Reshaping a nanobody against a response regulatory domain

The starting design was a 125-residue nanobody with its CDR2 and CDR3 loops set against the helices and strands of a response regulatory domain-containing protein from Alphaproteobacteria.

Target sequence: MSLPVPACPPDTELPDAIVRKTVLVIDDDITHRAVICRVADRAGFAAIGAETVEDAELLLGSHQFDCVTLDISLGARSGYDVLKALAKLGFDKPVLIVSGLDVAACRDAAEAARRLALDAVDPLQKPIDPAALRVRLDAARRRPGHIAV

Starting nanobody: QVQLQESGGGLVQAGGSLRLSCAASGRSISDYNMGWFRKAPGKEREFVAAIFWEIGFTYYADSVKGRFAFSRDNAKNTVYLQMNSLKPEDTAVYYCVAFGAFTFSLNAASPGSYWGQGTQVTVSS

In silico complex, binder last:
């Protein structure tokens, strides 16, 4: 398909990553978000990071992600707001909670996600061990997601 | 640091077309997710379109979907916004934005985002 822009080849610039599963990484810390995105990329995901709940909500409404990683401690807004948004959208793919909160709080957040009918996998505590994150992401990649009723 | 310069704005009749260009220097556009935002007088900046290299798709705001097309030319280190079927409500200053790697922001206020100076688009009825 030819566009009226003579110097721009319209379709040949898309990367091979188009065929990879996708992950949305929700974390307000630029360093943590970048680490998670890089591990996800190495695990075979095409990754995009969102800093705010509002950014995450836009992306979730516009693209069907195969996995979400969520920092439950998002700056001025709670990651629980994201869990509610995911539930409202009927999101049926794996959700990985990653947080600097203690182990019990991480488990509580994952349990809250499950009560919202989300597919919450075993959570991770920060500072993130890349190997442990890779294991979680590999498992998430293999899951087909929940079947809508 | 990447520097961005928009061009191609102007005055156009409703129903007409314009192509905006955003030429980058200092860094390759392939290192960034790229976007277009617009600002009309008295309104907050509005997301228009973005291309996400890492997840392999182009995303458009509902108000422009089907009318605008985002593209790039890596050889010229330039992205484009083809704007068709223009309406008076498309009147705004249009800004090109380079996001940090893996990142998207509705306001592009996050660290690591770079903005162009803007180009005016005016659509007359």
């Amino acid at each position: 398909m030819s566009l009226p822009v003579p110097a721009c080849p319209p379709d040949t610039e898309l990367p091979d990553a188009i065929v990879r599963k996708t992950v949305l990484v929700i974390d307000d810390d630029i360093t943590h978000r970048a680490v998670i995105c890089r591990v996800a990329d190495r695990a075979g995901f095409a990754a995009i990071g969102a800093e705010t709940v509002e950014d995450a909500e836009l992306l979730l409404g516009s693209h069907q992600f195969d996995c979400v990683t969520l920092d439950i401690s998002l700056g001025a807004r709670s990651g629980y707001d994201v869990l509610k948004a995911l539930a409202k959208l009927g999101f049926d793919k794996p959700v990985l909670i990653v947080s600097g909160l203690d182990v019990a709080a991480c488990r509580d957040a994952a349990e809250a996600a499950r009560r919202l009918a989300l597919d919450a996998v075993d959570p991770l505590q920060k500072p993130i061990d890349p190997a442990a994150l890779r294991v979680r992401l590999d498992a998430a990649r293999r899951r087909p997601g929940h079947i809508a009723v | 640091q990447v520097q961005l310069q928009e061009s191609g704005g102007g005055l156009v009749q409703a129903g007409g077309s314009l192509r905006l260009s955003c030429a980058a220097s200092g860094r390759s556009i392939s290192d960034y997710n790229m976007g277009w935002f617009r600002k009309a007088p008295g309104k907050e900046r509005e997301f228009v379109a973005a291309i996400f290299w890492e997840i392999g798709f182009t995303y458009y705001a509902d108000s422009v979907k089907g009318r605008f097309a985002f593209s790039r030319d890596n050889a010229k280190n330039t992205v484009y916004l083809q704007m068709n079927s223009l309406k008076p409500e498309d009147t705004a200053v249009y800004y090109c934005v380079a996001f940090g790697a893996f990142t998207f922001s509705l306001n592009a206020a996050s660290p690591g985002s770079y903005w162009g100076q803007g180009t005016q688009v005016t659509v007359s009825s």

With residues numbered sequentially along each chain, CDR2 placed Phe52 against target Ile48 and Leu59, and Ile55 against Thr22, Ala46, Ile48 and Phe65. Its Phe57 and Tyr59 covered target His63, Leu58 and Ser62. In CDR3, Phe102 and Phe104 formed backbone hydrogen bonds with target Gly49, while Leu106 lay beside Asp55 and Leu58. All structures and outcomes here came from computed predictions of the interface, and none was measured.

The first mutant carried E54N in CDR2, where Glu54 only grazed target Arg20, Ala46 and Ala47. It scored above the starting design and became the current lead. Asn54 hydrogen-bonded to the backbone of target Ala47, suggesting that a short, neutral amide suited this strand better than a longer acid.

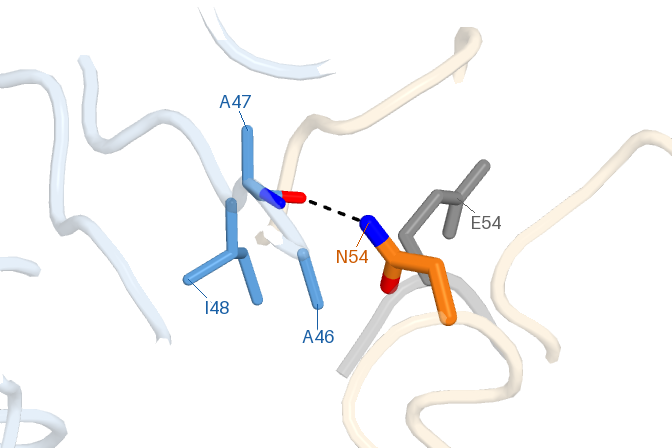
E54N beside target Ala46, Ala47 and Ile48, with the old side chain gray, the new one orange and target residues blue. Throughout, dashed lines are the polar contacts of just the one model drawn; the text counts only contacts that most of the models share.

In CDR3, L106F replaced a leucine that touched target Leu58 and hydrogen-bonded through its backbone to Asp55. Predicted affinity hardly changed, so leucine stayed. The ring lay against target Asp55, Leu58 and Leu59, but the bond to Asp55 disappeared, as did the one between binder Phe104 and target Gly49. Broader packing may have been offset by poorer hydrogen bonding.

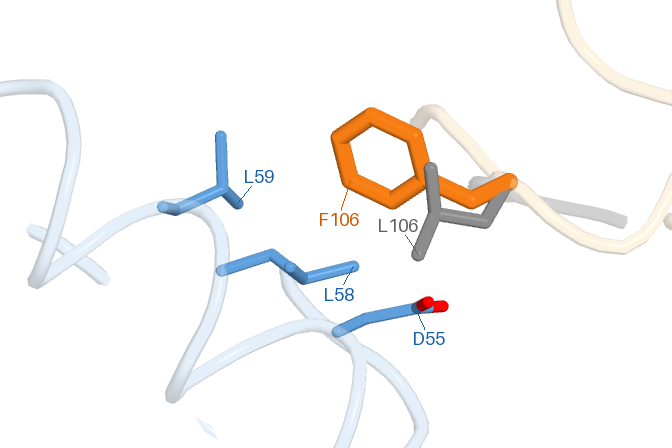
L106F with target Asp55, Leu58 and Leu59.

W53R changed a CDR2 tryptophan that had no consistent contact with the target. The modelled interface deteriorated, and the replacement was dropped. Arg53 found no partner either, while the nanobody shifted and its Thr103 lost a hydrogen bond to target Arg33. The tryptophan may have supported the loops indirectly.

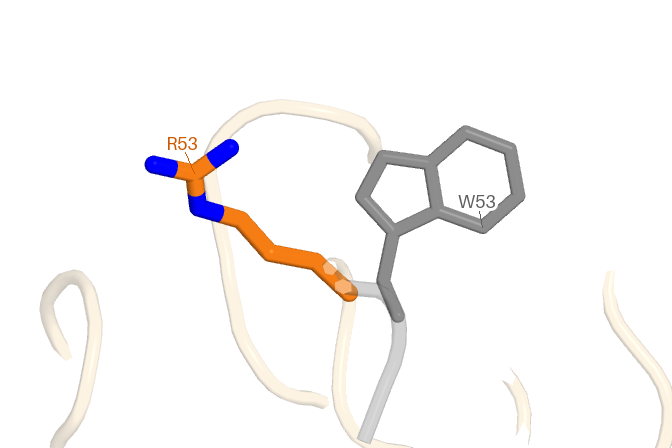
W53R, with the old binder overlaid on the new pose and no target residue close enough to show.

F102V altered the CDR3 phenylalanine resting on target Cys37 and Ala47. This mutant scored below the current lead. Valine preserved the backbone bond to target Gly49 and still touched Cys37, but no longer reached Ala47. It was probably too short to span the space between helix and strand.

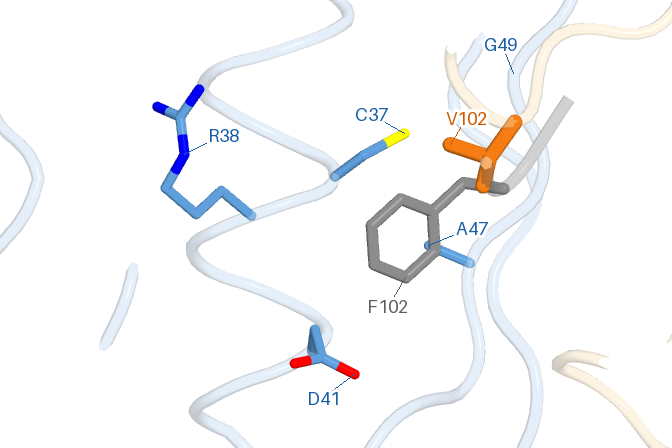
F102V among target Cys37, Arg38, Asp41, Ala47 and Gly49.

Next came F52L, at the CDR2 ring lying against target Ile48 and Leu59. The replacement was computed to be roughly neutral and was not kept. Leucine only brushed those residues, but binder Ile55 regained contact with target Phe65 in the shifted pose, which may have compensated.

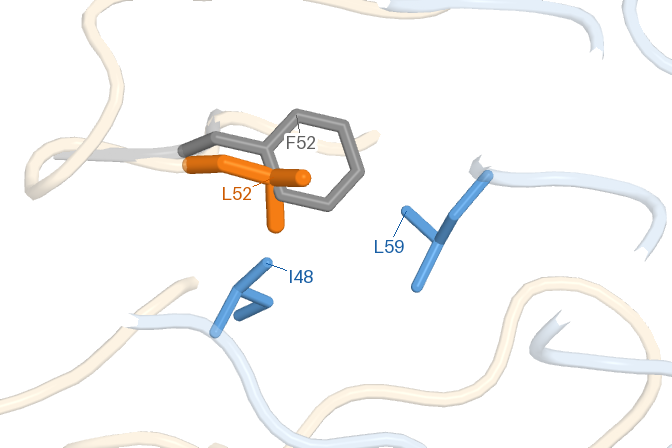
F52L near target Ile48 and Leu59, with the old binder overlaid on the new pose.

T58D put an acid in place of a CDR2 threonine with no lasting target contact. The mutant scored about level with the current lead, which stood. Asp58 only skimmed target Ala7, so the position seemed too peripheral to offer much.

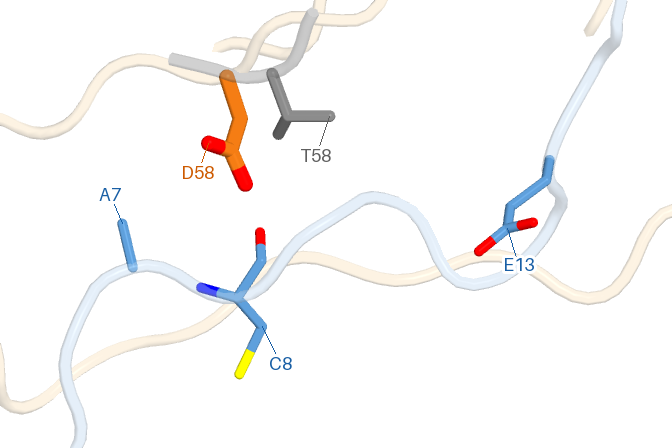
T58D with target Ala7, Cys8 and Glu13.

L106T returned to the binder leucine that touched target Leu58 and bonded through its backbone to Asp55. The modelled interface improved, and the replacement joined E54N in the current lead. Threonine kept the backbone bond and added a side-chain hydrogen bond to Asp55, against which binder Phe104 also settled. A small hydroxyl donor apparently suited this acidic spot better than leucine or phenylalanine.

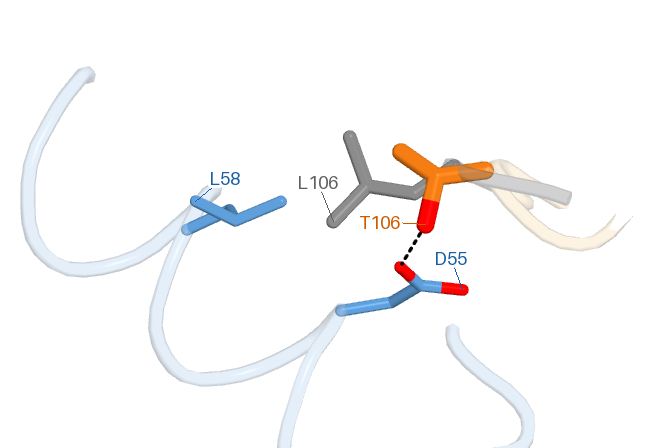
L106T beside target Asp55 and Leu58.

G56D added a side chain at a CDR2 glycine that did not reliably touch the target. Predicted affinity was higher, and this replacement was carried forward too. Asp56 made no stable contact, and the shifted pose separated binder Phe52 from target Leu59 and binder Ile55 from target His63. The contacts did not explain the gain.

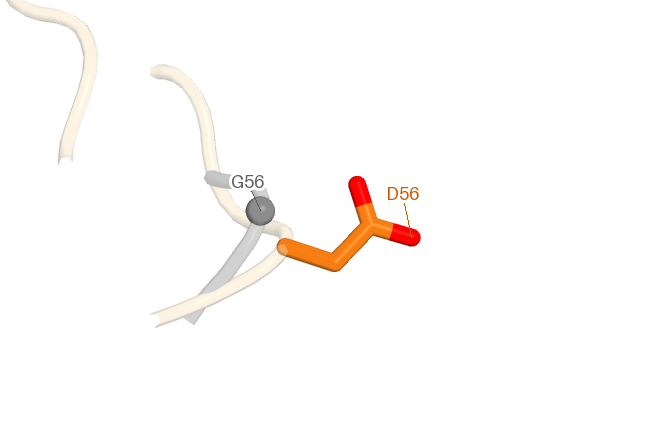
G56D, with no target residue near enough to draw.

F102Y added a hydroxyl to the binder ring that by now lay against target Cys37, Arg38, Asp41 and Ala47. The modelled interface was essentially as good as before, and phenylalanine stayed. Tyrosine reproduced those contacts and the backbone bond to target Gly49, suggesting that the hydroxyl was tolerated but idle.

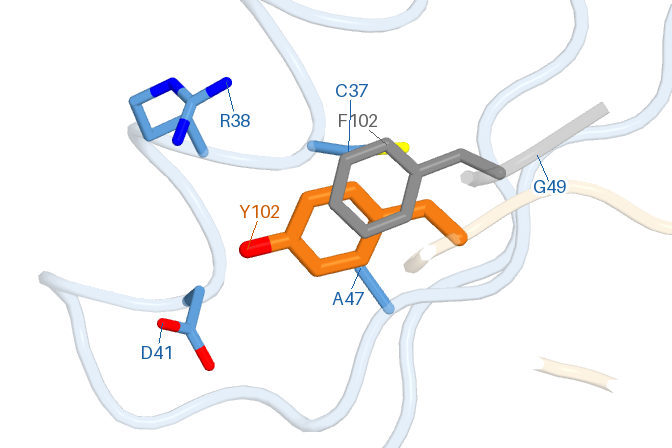
F102Y among target Cys37, Arg38, Asp41, Ala47 and Gly49.

Y59R exchanged the CDR2 tyrosine resting on target Ser62 for arginine. It scored far below the current lead. Arg59 gained a hydrogen bond to Ser62, but the nanobody moved, parting its Asn54 from target Ala46 and its Ile55 from target Ile48. The flat ring may have seated CDR2 in a way that a flexible, charged chain could not.

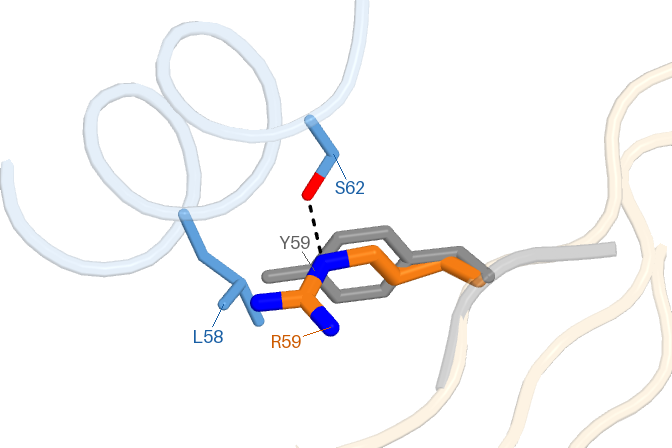
Y59R near target Leu58 and Ser62, with the old binder overlaid on the new pose.

With F102L, leucine replaced the binder ring spanning target Cys37, Arg38, Asp41 and Ala47. This was predicted to weaken binding and was set aside. The backbone bond to target Gly49 survived, but the side-chain packing vanished. As with valine, hydrophobicity without the reach of an aromatic ring seemed insufficient.

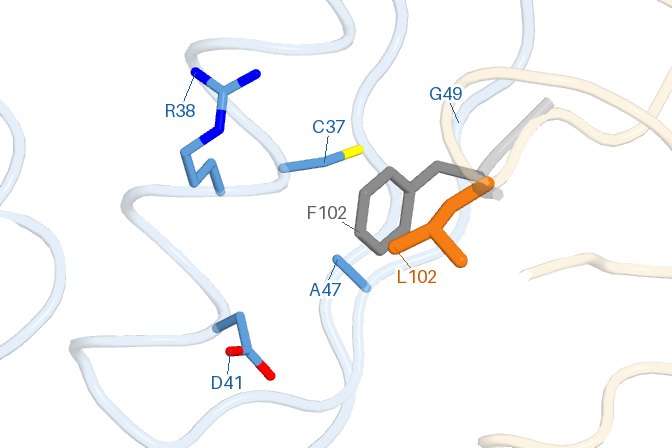
F102L with target Cys37, Arg38, Asp41, Ala47 and Gly49.

F52Y placed a hydroxyl on the CDR2 ring touching target Ile48. Predicted affinity was much lower, so phenylalanine remained. Tyrosine still met Ile48, but the pose changed and binder Ser110 lost a hydrogen bond to target Glu51. A polar tip may have been hard to accommodate in this hydrophobic patch.

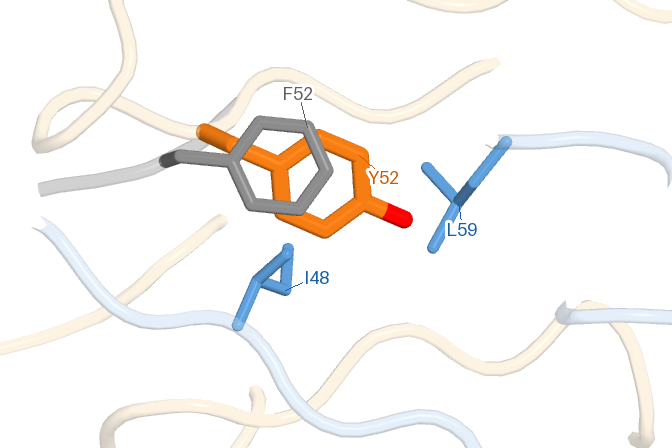
F52Y beside target Ile48 and Leu59.

In CDR3, T103E replaced a threonine that was by then only in glancing contact with target Arg33 and Gly49. The replacement was computed to be favorable and entered the current lead. Glu103 lay along Arg33 and formed a salt bridge with it, while binder Phe57 picked up target Leu59. Extra reach and a complementary charge were the likely reasons.

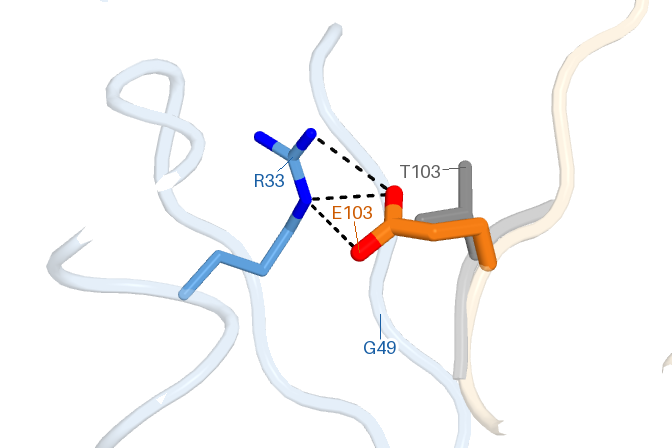
T103E with target Arg33 and Gly49.

G100S changed a CDR3 glycine with no persistent target contact. The modelled interface deteriorated sharply, and glycine was retained. Serine made no such contact either, leaving no direct explanation. The loop may have needed a backbone shape or tight spacing that only glycine readily allows.

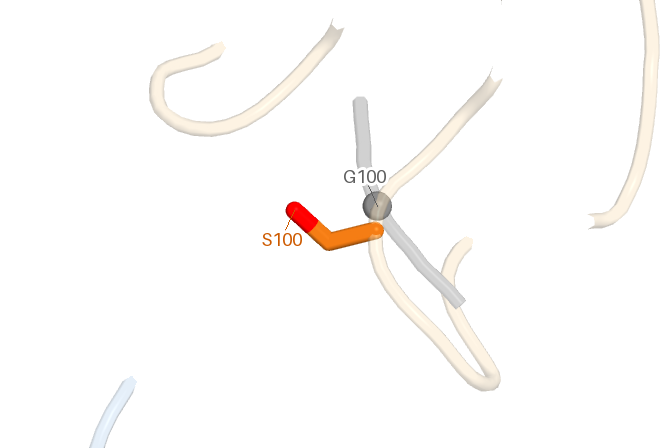
G100S, with no target residue within drawing range.

N54E restored the original glutamate where binder Asn54 touched target Ala46 and bonded to the Ala47 backbone. The mutant scored far below the current lead. Glu54 formed a salt bridge with target Arg20, but the bond to Ala47 was gone, and binder Phe57 lost target Leu59 and His63. As the first mutant had suggested, the amide's fit to the strand seemed worth more than a charge pair.

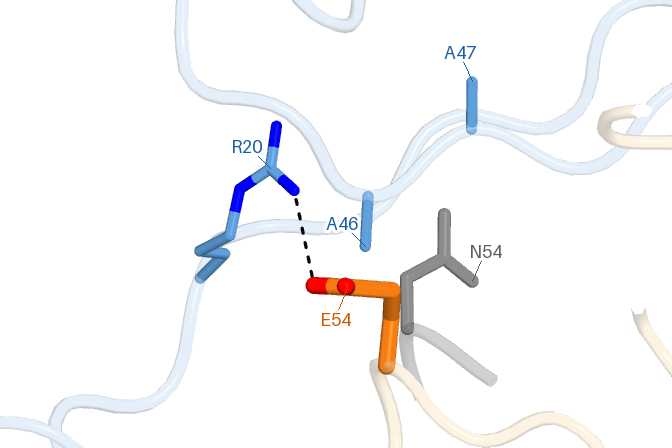
N54E beside target Arg20, Ala46 and Ala47.

F102Y was tried again, now next to binder Glu103, with the old ring still on target Cys37, Arg38, Asp41 and Ala47. Predicted affinity was again about the same, and the current lead stood. Tyrosine kept the same contacts, supporting the idea that the ring was what mattered.

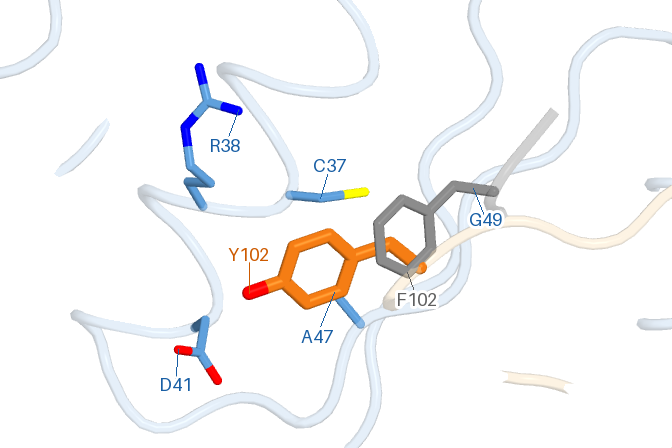
The repeated F102Y among target Cys37, Arg38, Asp41, Ala47 and Gly49.

F52L was also revisited, with binder Phe52 now resting on target Ile48 alone. This time it was computed to be unfavorable and was dropped. Leucine still touched Ile48, but binder Asn54 lost target Ala46, and binder Phe57 lost target Leu59 and His63. New contacts from binder Ile55 apparently could not compensate, so leucine's cost seemed to depend on the surrounding sequence.

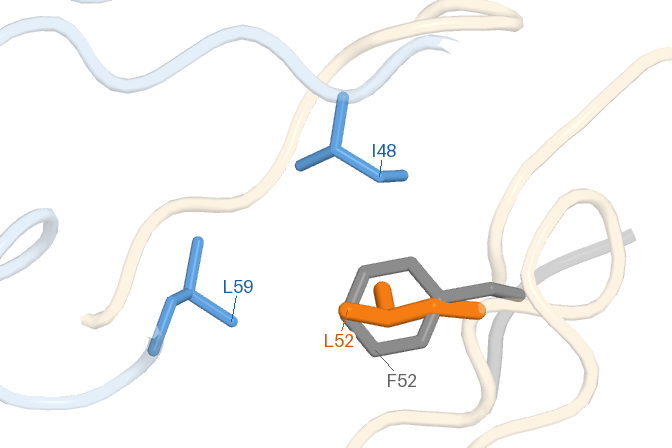
The repeated F52L beside target Ile48 and Leu59.

The best design overall combined E54N, G56D, T103E and L106T. It scored far above the start, and its interface was predicted with confidence.

Final nanobody: QVQLQESGGGLVQAGGSLRLSCAASGRSISDYNMGWFRKAPGKEREFVAAIFWNIDFTYYADSVKGRFAFSRDNAKNTVYLQMNSLKPEDTAVYYCVAFGAFEFSTNAASPGSYWGQGTQVTVSS

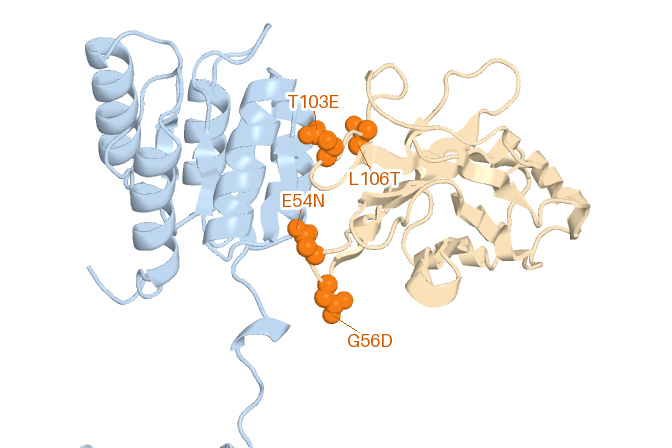
The whole final complex, with the target pale blue, the binder pale orange and side chains that differ from the start as orange spheres.

Against this target, the predictions favored a hydrophobic, largely aromatic core. Binder Phe52 and Ile55 covered target Ile48, while binder Phe57 and Tyr59 lay along the stretch from target Leu58 to His63. Binder Phe102 and Phe104 held target Gly49 through their backbones, and position 102 did best with phenylalanine or tyrosine. Around that core, the predictions preferred closely matched polar side chains: asparagine at 54 for the backbone of target Ala47, glutamate at 103 for target Arg33, and threonine at 106 for target Asp55. Aspartate at 56 also helped, for no evident reason.

The binder replacements to avoid, by the same predictions, were valine or leucine at 102, tyrosine or (less consistently) leucine at 52, glutamate at 54 and arginine at 59. Those last two fared poorly despite gaining a salt bridge or hydrogen bond. The nanobody's Trp53 and Gly100 also seemed best left alone, even though neither kept hold of the target.